Researcher: The target is a bacterial DUF6922 domain-containing protein, with the sequence MKKMNTSNQTTKLPNNLKKYFWDCDFESLNIKEYPVFIIERILNFGNLDSVRWLSFNTDETTIIRIINKSRNLTKKTKNYWETMLG

The starting nanobody, numbered sequentially along its chain, is QVQLQESGGGLVQPGGSLRLSCAASGLTFSTAATGWFRQAPGKEREFVAMIRRRSGITDYADSVKGRFTISRDNGKNTVYLQMDSLKPEDTAVYYCAASTKRRLFYTAPEDYDSWGQGTQVTVSS

Co-folded model of the target and the binder:
Amino acid sequence: MKKMNTSNQTTKLPNNLKKYFWDCDFESLNIKEYPVFIIERILNFGNLDSVRWLSFNTDETTIIRIINKSRNLTKKTKNYWETMLG
Amino acid sequence: QVQLQESGGGLVQPGGSLRLSCAASGLTFSTAATGWFRQAPGKEREFVAMIRRRSGITDYADSVKGRFTISRDNGKNTVYLQMDSLKPEDTAVYYCAASTKRRLFYTAPEDYDSWGQGTQVTVSS
């Protein structure tokens, strides 16, 4: 009985994001198992298209909470999104 | 209850200018992202411009960059769209929209939670 498991293949990262994950096994990454790591990496190193992918594939409230609270974001990243939110 | 009211639409010749205004009640524009959308007959509502609540940073559709300017007067609680160098393809109903949501992007109609009734802009010779 799988009433909410029909989107499991959408939790894998698309190959165009591989360049942001140079230091780990990209093929083993899963947005559901490693959400904070993946979100922080894309926020720090990704482009606007990769952030748009996050917003489509992850709860936007979680992304915004990470922007506000994470100690692993650069000051440049936090300042940019604090300016752009709202 | 939030109400947005557009004004300033009308008929204008190509190359002309119009200034649209959006007045709000039940909402203070300094607390909301505000945008303009337009809809031509038979087409979907499309993004034109937006202004962010805190930073005042603006964004524009490519088709209007350099010709249209969004601005906000917090003292009058009014948002404006200055439209210069108008073309026949700018003919549409223009809608003011506001969002109290915290969003990463504000370029889709779904990002906005209040809408005006629209004002007609017609560009023809």

All structures and binding effects here are computed estimates, untested by experiment.

Is A32T+R52L+R53Y+R103K predicted to retain, exceed or fall short of the starting design's binding?

Modeller: It far exceeds it in the prediction and becomes the parent. In CDR1, Thr32 reaches the target's terminal Gly86, whereas Ala32 had no steady contact. In CDR2, Leu52 packs on the target's Met84 as the arginine did, minus a hydrogen bond, and Tyr53 gives up Arg53's hold on Gly86. In CDR3, Lys103 keeps the salt bridge to the target's Glu60 and adds packing there.

Elsewhere, the binder's Arg54 gains a hydrogen bond to Gly86's backbone, Leu104 reaches the target's Ile64, and Tyr106 shifts its hydrogen bond from Gly86's backbone to Leu85's. A closer overall fit may be responsible, but no single change can take the credit.

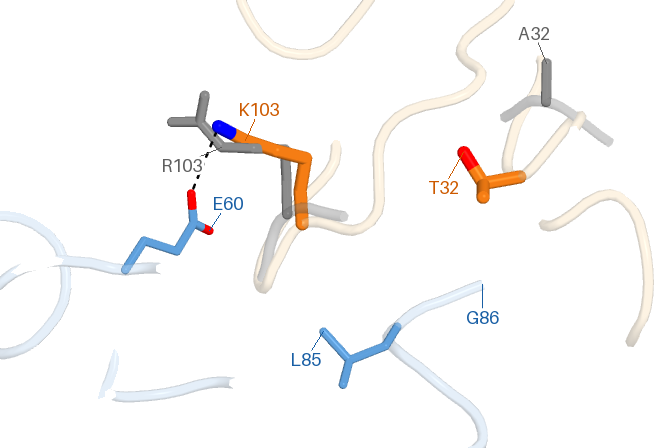
R103K and A32T near the target's Glu60, Leu85 and Gly86, with old side chains gray, new ones orange and target residues blue. In every panel, a dashed line is a polar contact in that particular model; the text counts only contacts that most of the models share.

Researcher: Say we put T107D into CDR3. Predicted gain, loss or no real change?

Modeller: A predicted gain, so this candidate becomes the parent. Thr107 hydrogen-bonded to the target's Arg52, and Asp107 forms a salt bridge with it. A negative carboxylate is probably a better partner for that positive side chain than a neutral hydroxyl.

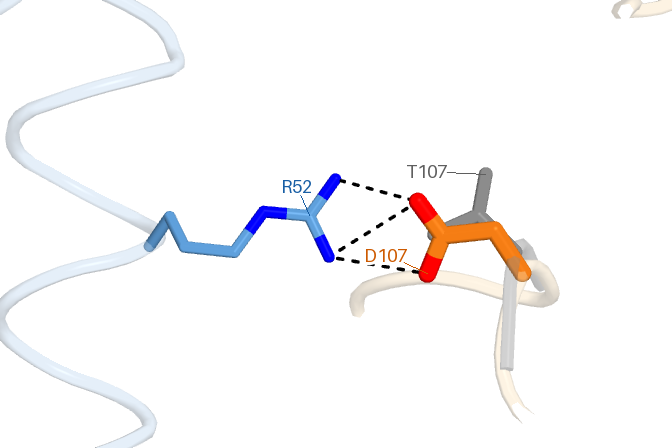
T107D beside the target's Arg52.

Researcher: Is T32Y+S55M+K103P+Y106M bad news for modelled binding?

Modeller: Yes, very bad news, with no reliable pose. The parent's Ser55, in CDR2, only grazes the target's Thr83, but the other changes disturb contacts with Gly86, Glu60 and Leu85. Proline also removes the salt bridge's positive charge and constrains CDR3. Any of these could contribute.

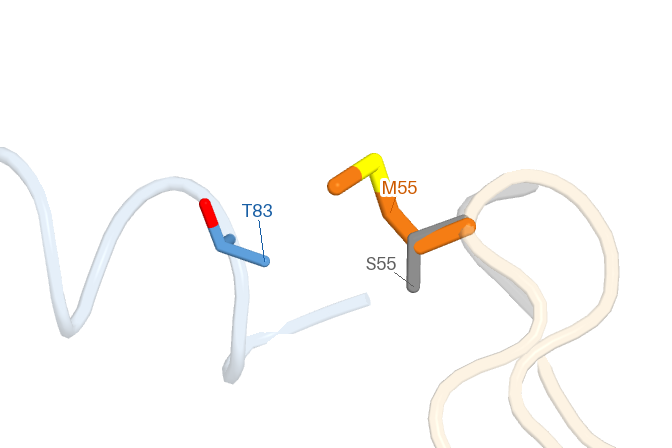
S55M near the target's Thr83, overlaid on the parent's pose.

Researcher: Which way does F105R move predicted binding?

Modeller: Sharply downward, leaving the pose uncertain. The parent's Phe105, in CDR3, lies against Val51 and Arg52 on a target helix. Arginine would replace a nonpolar ring with a positive charge beside another positive charge, probably a poor match.

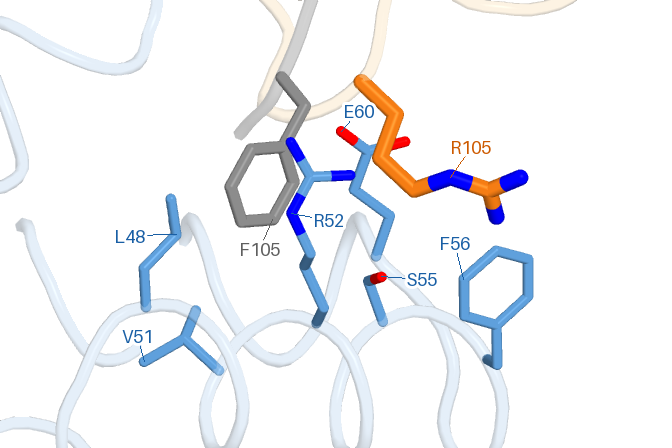
F105R with the target's Leu48, Val51, Arg52, Ser55, Phe56 and Glu60.

Researcher: Is D107G expected to harm or help the complex?

Modeller: To harm it greatly, and no dependable pose emerges. Glycine cannot form the salt bridge to the target's Arg52, or the hydrogen bond that threonine offered. It may also loosen CDR3.

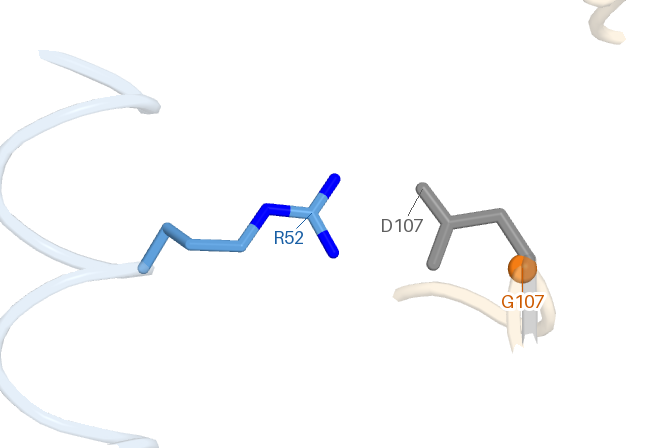
D107G by the target's Arg52, overlaid on the parent's pose.

Researcher: Is R54D+S55T+F105D+D107E a predicted improvement on the parent?

Modeller: No, a large step backward, without a trustworthy pose. The binder loses the arginine that bonds to the target's Gly86 and the ring that covers Val51. Glu107 keeps its negative charge with a longer reach, but neither it nor the modest Thr55 can be judged in this company.

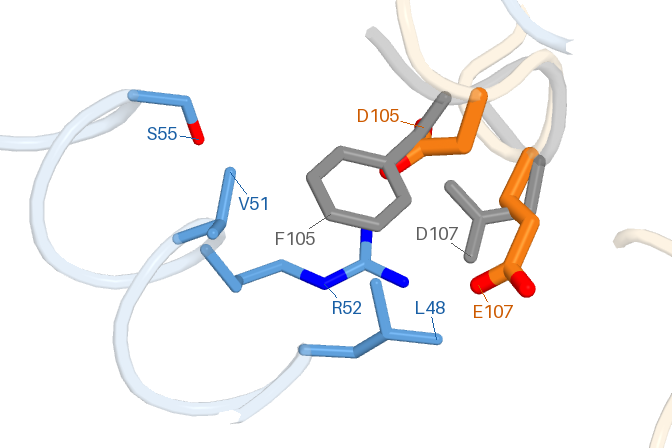
F105D and D107E near the target's Leu48, Val51, Arg52 and Ser55, overlaid on the parent's pose.

Researcher: Does L52F+K103G+L104P+D107P retain, exceed or fall short of the parent's modelled binding?

Modeller: It falls far short, with no clear placement. The parent's Leu104, in CDR3, packs against the target's Glu60, Ile63, Ile64 and Trp81, and its backbone hydrogen-bonds to Glu60. Proline has no backbone NH to donate. Both salt bridges also lose their binder partners, so the effect of Phe52 beside the target's Met84 is obscured.

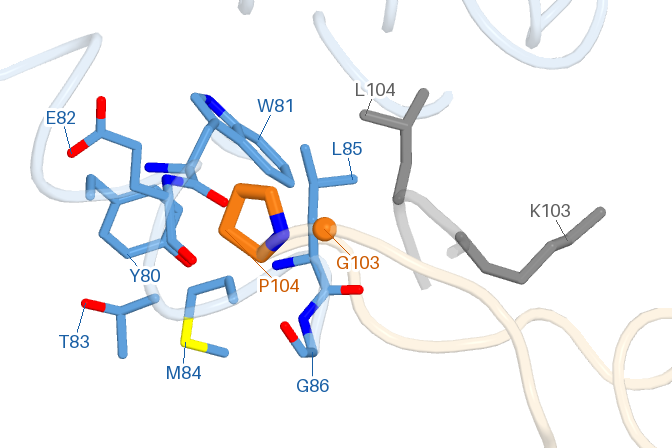
L104P and K103G with the target's Tyr80 through Gly86, overlaid on the parent's pose.

Researcher: Say we make K103A alone. Predicted gain, loss or little change?

Modeller: A large predicted loss, and the pose is unreliable. Alanine lacks both the charge and the length that Lys103 uses against the target's Glu60. With arginine also forming that salt bridge, a long, positive side chain seems important here.

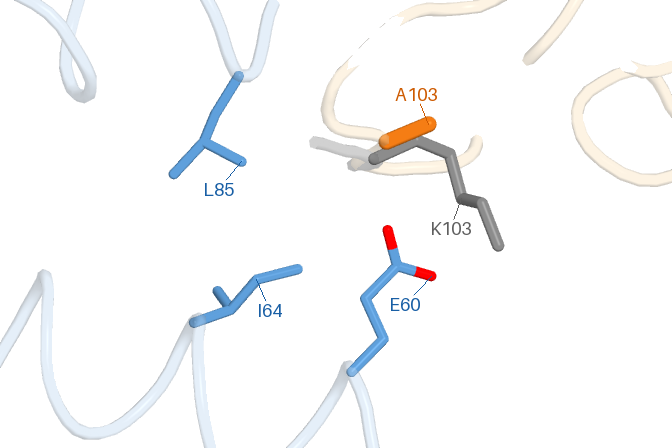
K103A near the target's Glu60, Ile64 and Leu85, overlaid on the parent's pose.

Researcher: Is I57F, in CDR2, bad news in the prediction?

Modeller: Yes, it is bad news. Phe57 packs on the target's Met84, as Ile57 does. The binder's Arg54 and Ser55 gain hydrogen bonds to the backbones of the target's Glu82 and Thr83, respectively, but Tyr106 loses its hydrogen bond and packing with Leu85. The larger ring may shift the binder, favoring CDR2 at CDR3's expense.

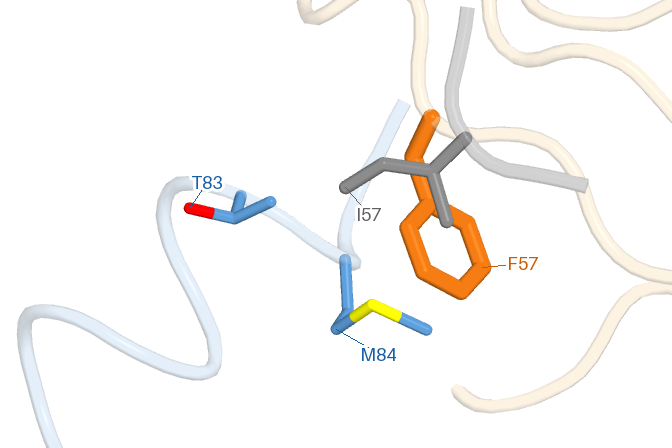
I57F beside the target's Thr83 and Met84.

Researcher: Which direction does computed binding take with I57Q?

Modeller: Downward. Gln57 touches the target's Thr83 as well as Met84, so the contacts alone don't explain the decline. Considering phenylalanine too, Met84 may prefer a compact, nonpolar neighbor.

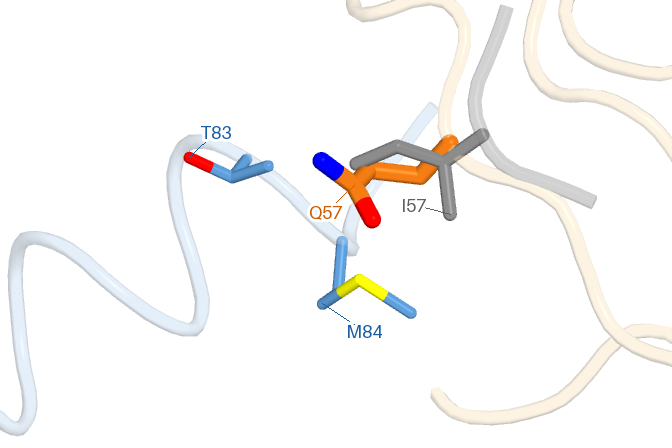
I57Q beside the target's Thr83 and Met84.

Researcher: Is Y106T harmful or helpful to the modelled complex?

Modeller: Very harmful, with no convincing pose. The parent's Tyr106 packs on the target's Leu85 and hydrogen-bonds to its backbone. Threonine keeps a hydroxyl but is probably too short to do both jobs.

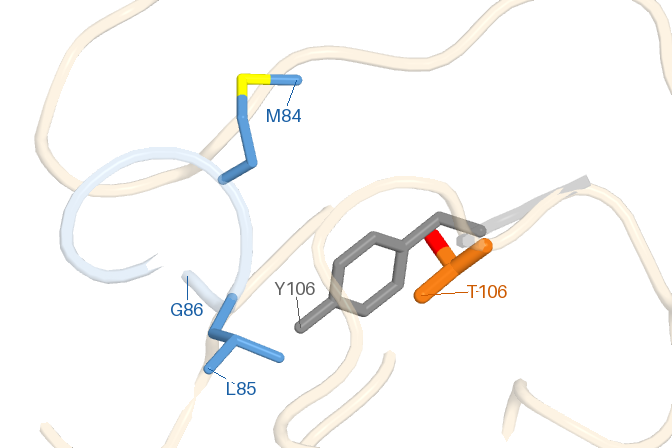
Y106T near the target's Met84, Leu85 and Gly86, overlaid on the parent's pose.

Researcher: Is F105Y predicted to improve on the parent?

Modeller: No, it is a major setback, and its pose is uncertain. Tyrosine only adds a hydroxyl to the ring that meets the target's Val51 and Arg52. The site may lack room for that group or a partner for it, though no reliable contacts confirm this.

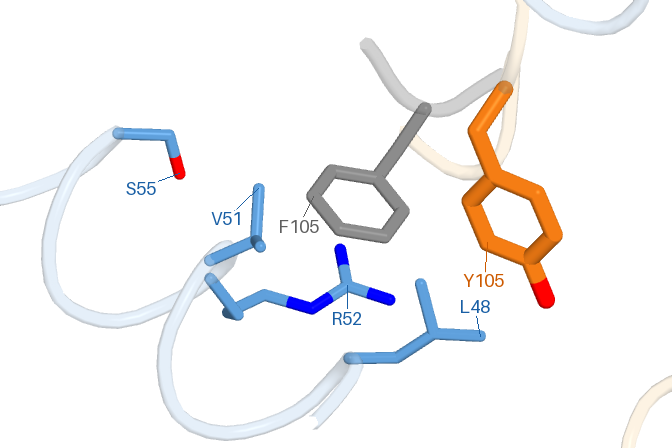
F105Y near the target's Leu48, Val51, Arg52 and Ser55, overlaid on the parent's pose.

Researcher: Should we expect I57P+R102P+F105R+Y106W to match, exceed or fall short of the parent?

Modeller: It is expected to fall far short, with no settled placement. F105R is already damaging alone. The prolines replace residues that pack on the target's Met84 and Leu85, and tryptophan adds bulk beside Leu85, but their separate effects are unknown.

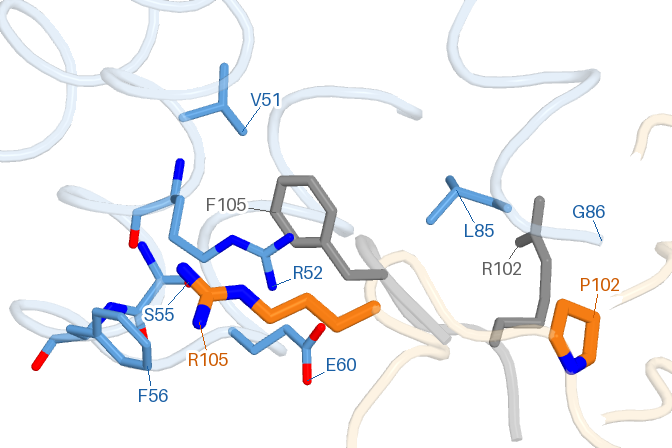
R102P and F105R with the target's Val51, Arg52, Glu60 and Leu85, overlaid on the parent's pose.

Researcher: Suppose we introduce L104R. Gain, loss or no real change in predicted binding?

Modeller: A heavy loss, without a dependable pose. Leucine sits against the target's Ile63, Ile64 and Trp81. Burying a long, charged side chain in that hydrophobic patch is probably costly, even with Glu60 nearby.

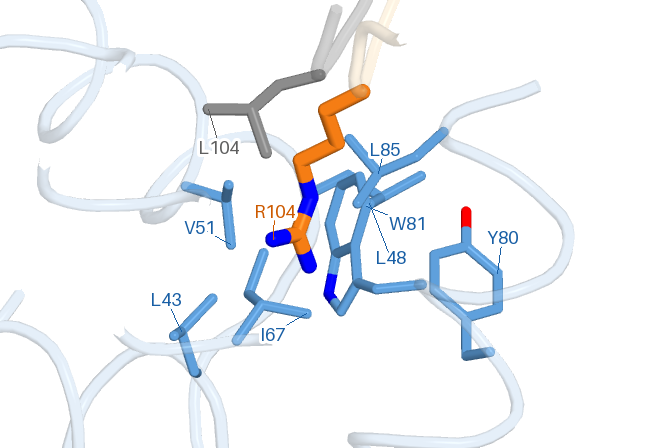
L104R with the target's Val51, Ile67, Trp81 and Leu85, overlaid on the parent's pose.

Researcher: Does R54L+R102Y+K103M+F105H spell bad news for computed binding?

Modeller: Yes, very bad news, and the placement is doubtful. Leu54 has no polar side chain for the target's Gly86, Met103 has no charge for Glu60, and His105 offers Val51 a more polar ring. Tyr102 alters the packing on Leu85 too, so the cause cannot be isolated.

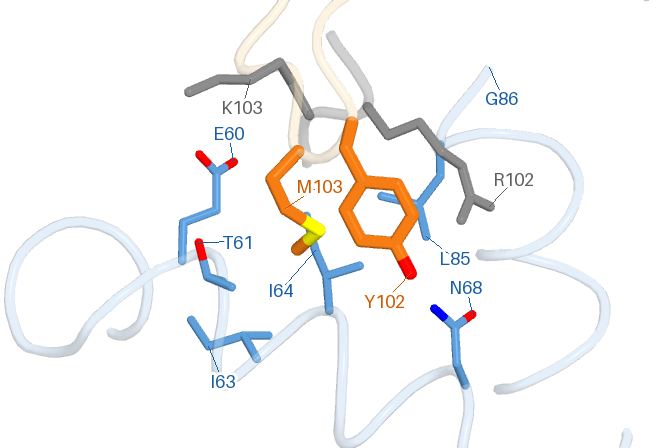
R102Y and K103M near the target's Glu60, Ile64 and Leu85, overlaid on the parent's pose.

Researcher: Which way does predicted binding go with R54H+S55D+L104V+Y106T?

Modeller: Steeply downward, with no credible pose. Y106T is costly by itself. Val104 may also underfill the patch by the target's Trp81, while His54 and Asp55 make CDR2 less positive near Gly86 and Thr83.

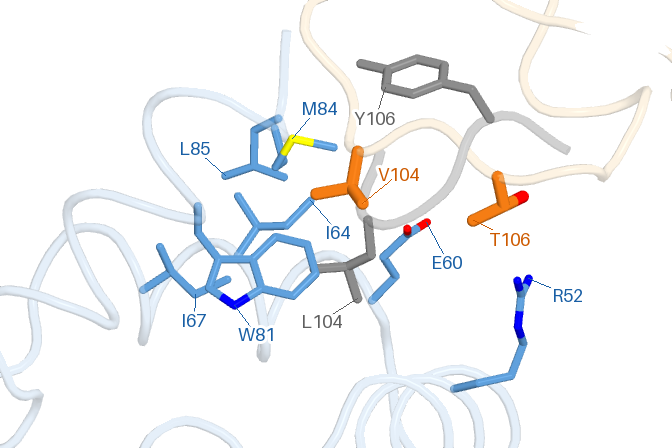
L104V and Y106T near the target's Glu60, Ile64, Trp81 and Leu85, overlaid on the parent's pose.

Researcher: Is F105E predicted to be harmful or helpful?

Modeller: Severely harmful, leaving the pose unresolved. Glutamate could in principle pair with the target's Arg52, but it gives up the ring that packs there and on Val51. Since arginine and tyrosine also fare badly, this spot seems to need a wholly nonpolar side chain.

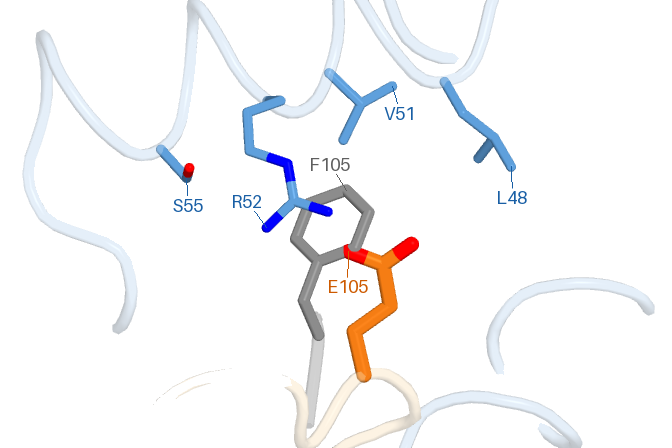
F105E near the target's Leu48, Val51, Arg52 and Ser55, overlaid on the parent's pose.

Researcher: Is L104I an improvement in the model?

Modeller: No, a large predicted step backward. Ile104 keeps the backbone hydrogen bond and the packing on the target's Glu60 and Ile63, but loses Ile64 and Trp81. Isoleucine branches closer to the backbone than leucine, so shape appears to matter as well as hydrophobicity.

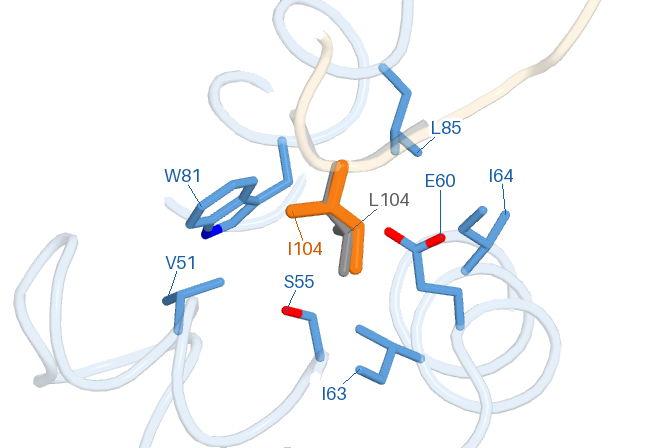
L104I with the target's Glu60, Ile63, Ile64 and Trp81.

Researcher: Does T32L+R102F+K103Y+F105Y retain, exceed or fall short of the parent's predicted binding?

Modeller: It falls far short, with no reliable pose. F105Y is damaging alone, and Tyr103 removes the charge facing the target's Glu60. That leaves Leu32 and Phe102, at positions touching Gly86 and Leu85, impossible to judge.

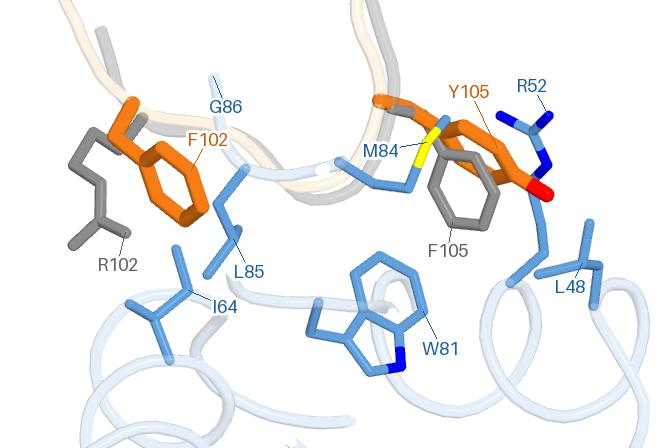
F105Y and R102F near the target's Leu48, Arg52, Leu85 and Gly86, overlaid on the parent's pose.

Researcher: Which design is best overall?

Modeller: The one carrying A32T+R52L+R53Y+R103K+T107D, which has a confidently modelled interface and is predicted to bind far better than the start. Its sequence is QVQLQESGGGLVQPGGSLRLSCAASGLTFSTTATGWFRQAPGKEREFVAMILYRSGITDYADSVKGRFTISRDNGKNTVYLQMDSLKPEDTAVYYCAASTKRKLFYDAPEDYDSWGQGTQVTVSS

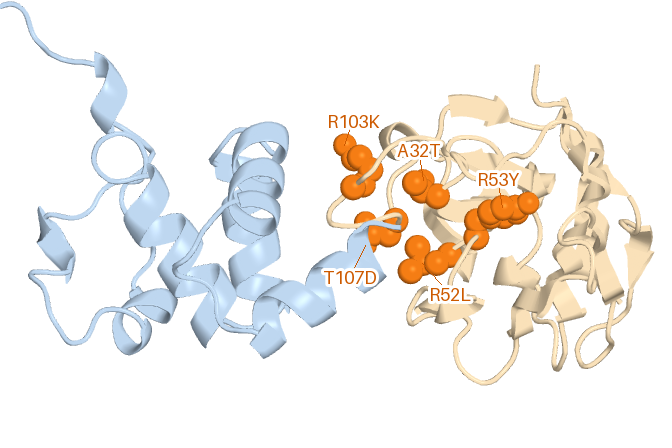
The final complex, with the target pale blue, the binder pale orange and side chains that differ from the start as orange spheres.

Researcher: What does this target want from a binder?

Modeller: The predictions favor a closely fitted CDR3 with hydrophobic packing between two salt bridges. Binder position 103 wants a long, positive side chain for the target's Glu60, and 107 wants aspartate for the target's Arg52. Between them, Leu104 fits against Ile63, Ile64 and Trp81, Phe105 covers Val51 and Arg52, and Tyr106 packs on Leu85 and bonds to its backbone.

Around the end of the target chain, the favored design sets its Leu52 and Ile57 against Met84, Arg102 against Leu85, and Thr32 and Arg54 at Gly86. Of these, only position 57 is tested alone, and there isoleucine beats both an aromatic and a polar replacement.

The predictions argue against removing either salt bridge, putting charge at 104 or 105, or shortening 106. Even leucine to isoleucine at 104, or phenylalanine to tyrosine at 105, carries a large predicted cost.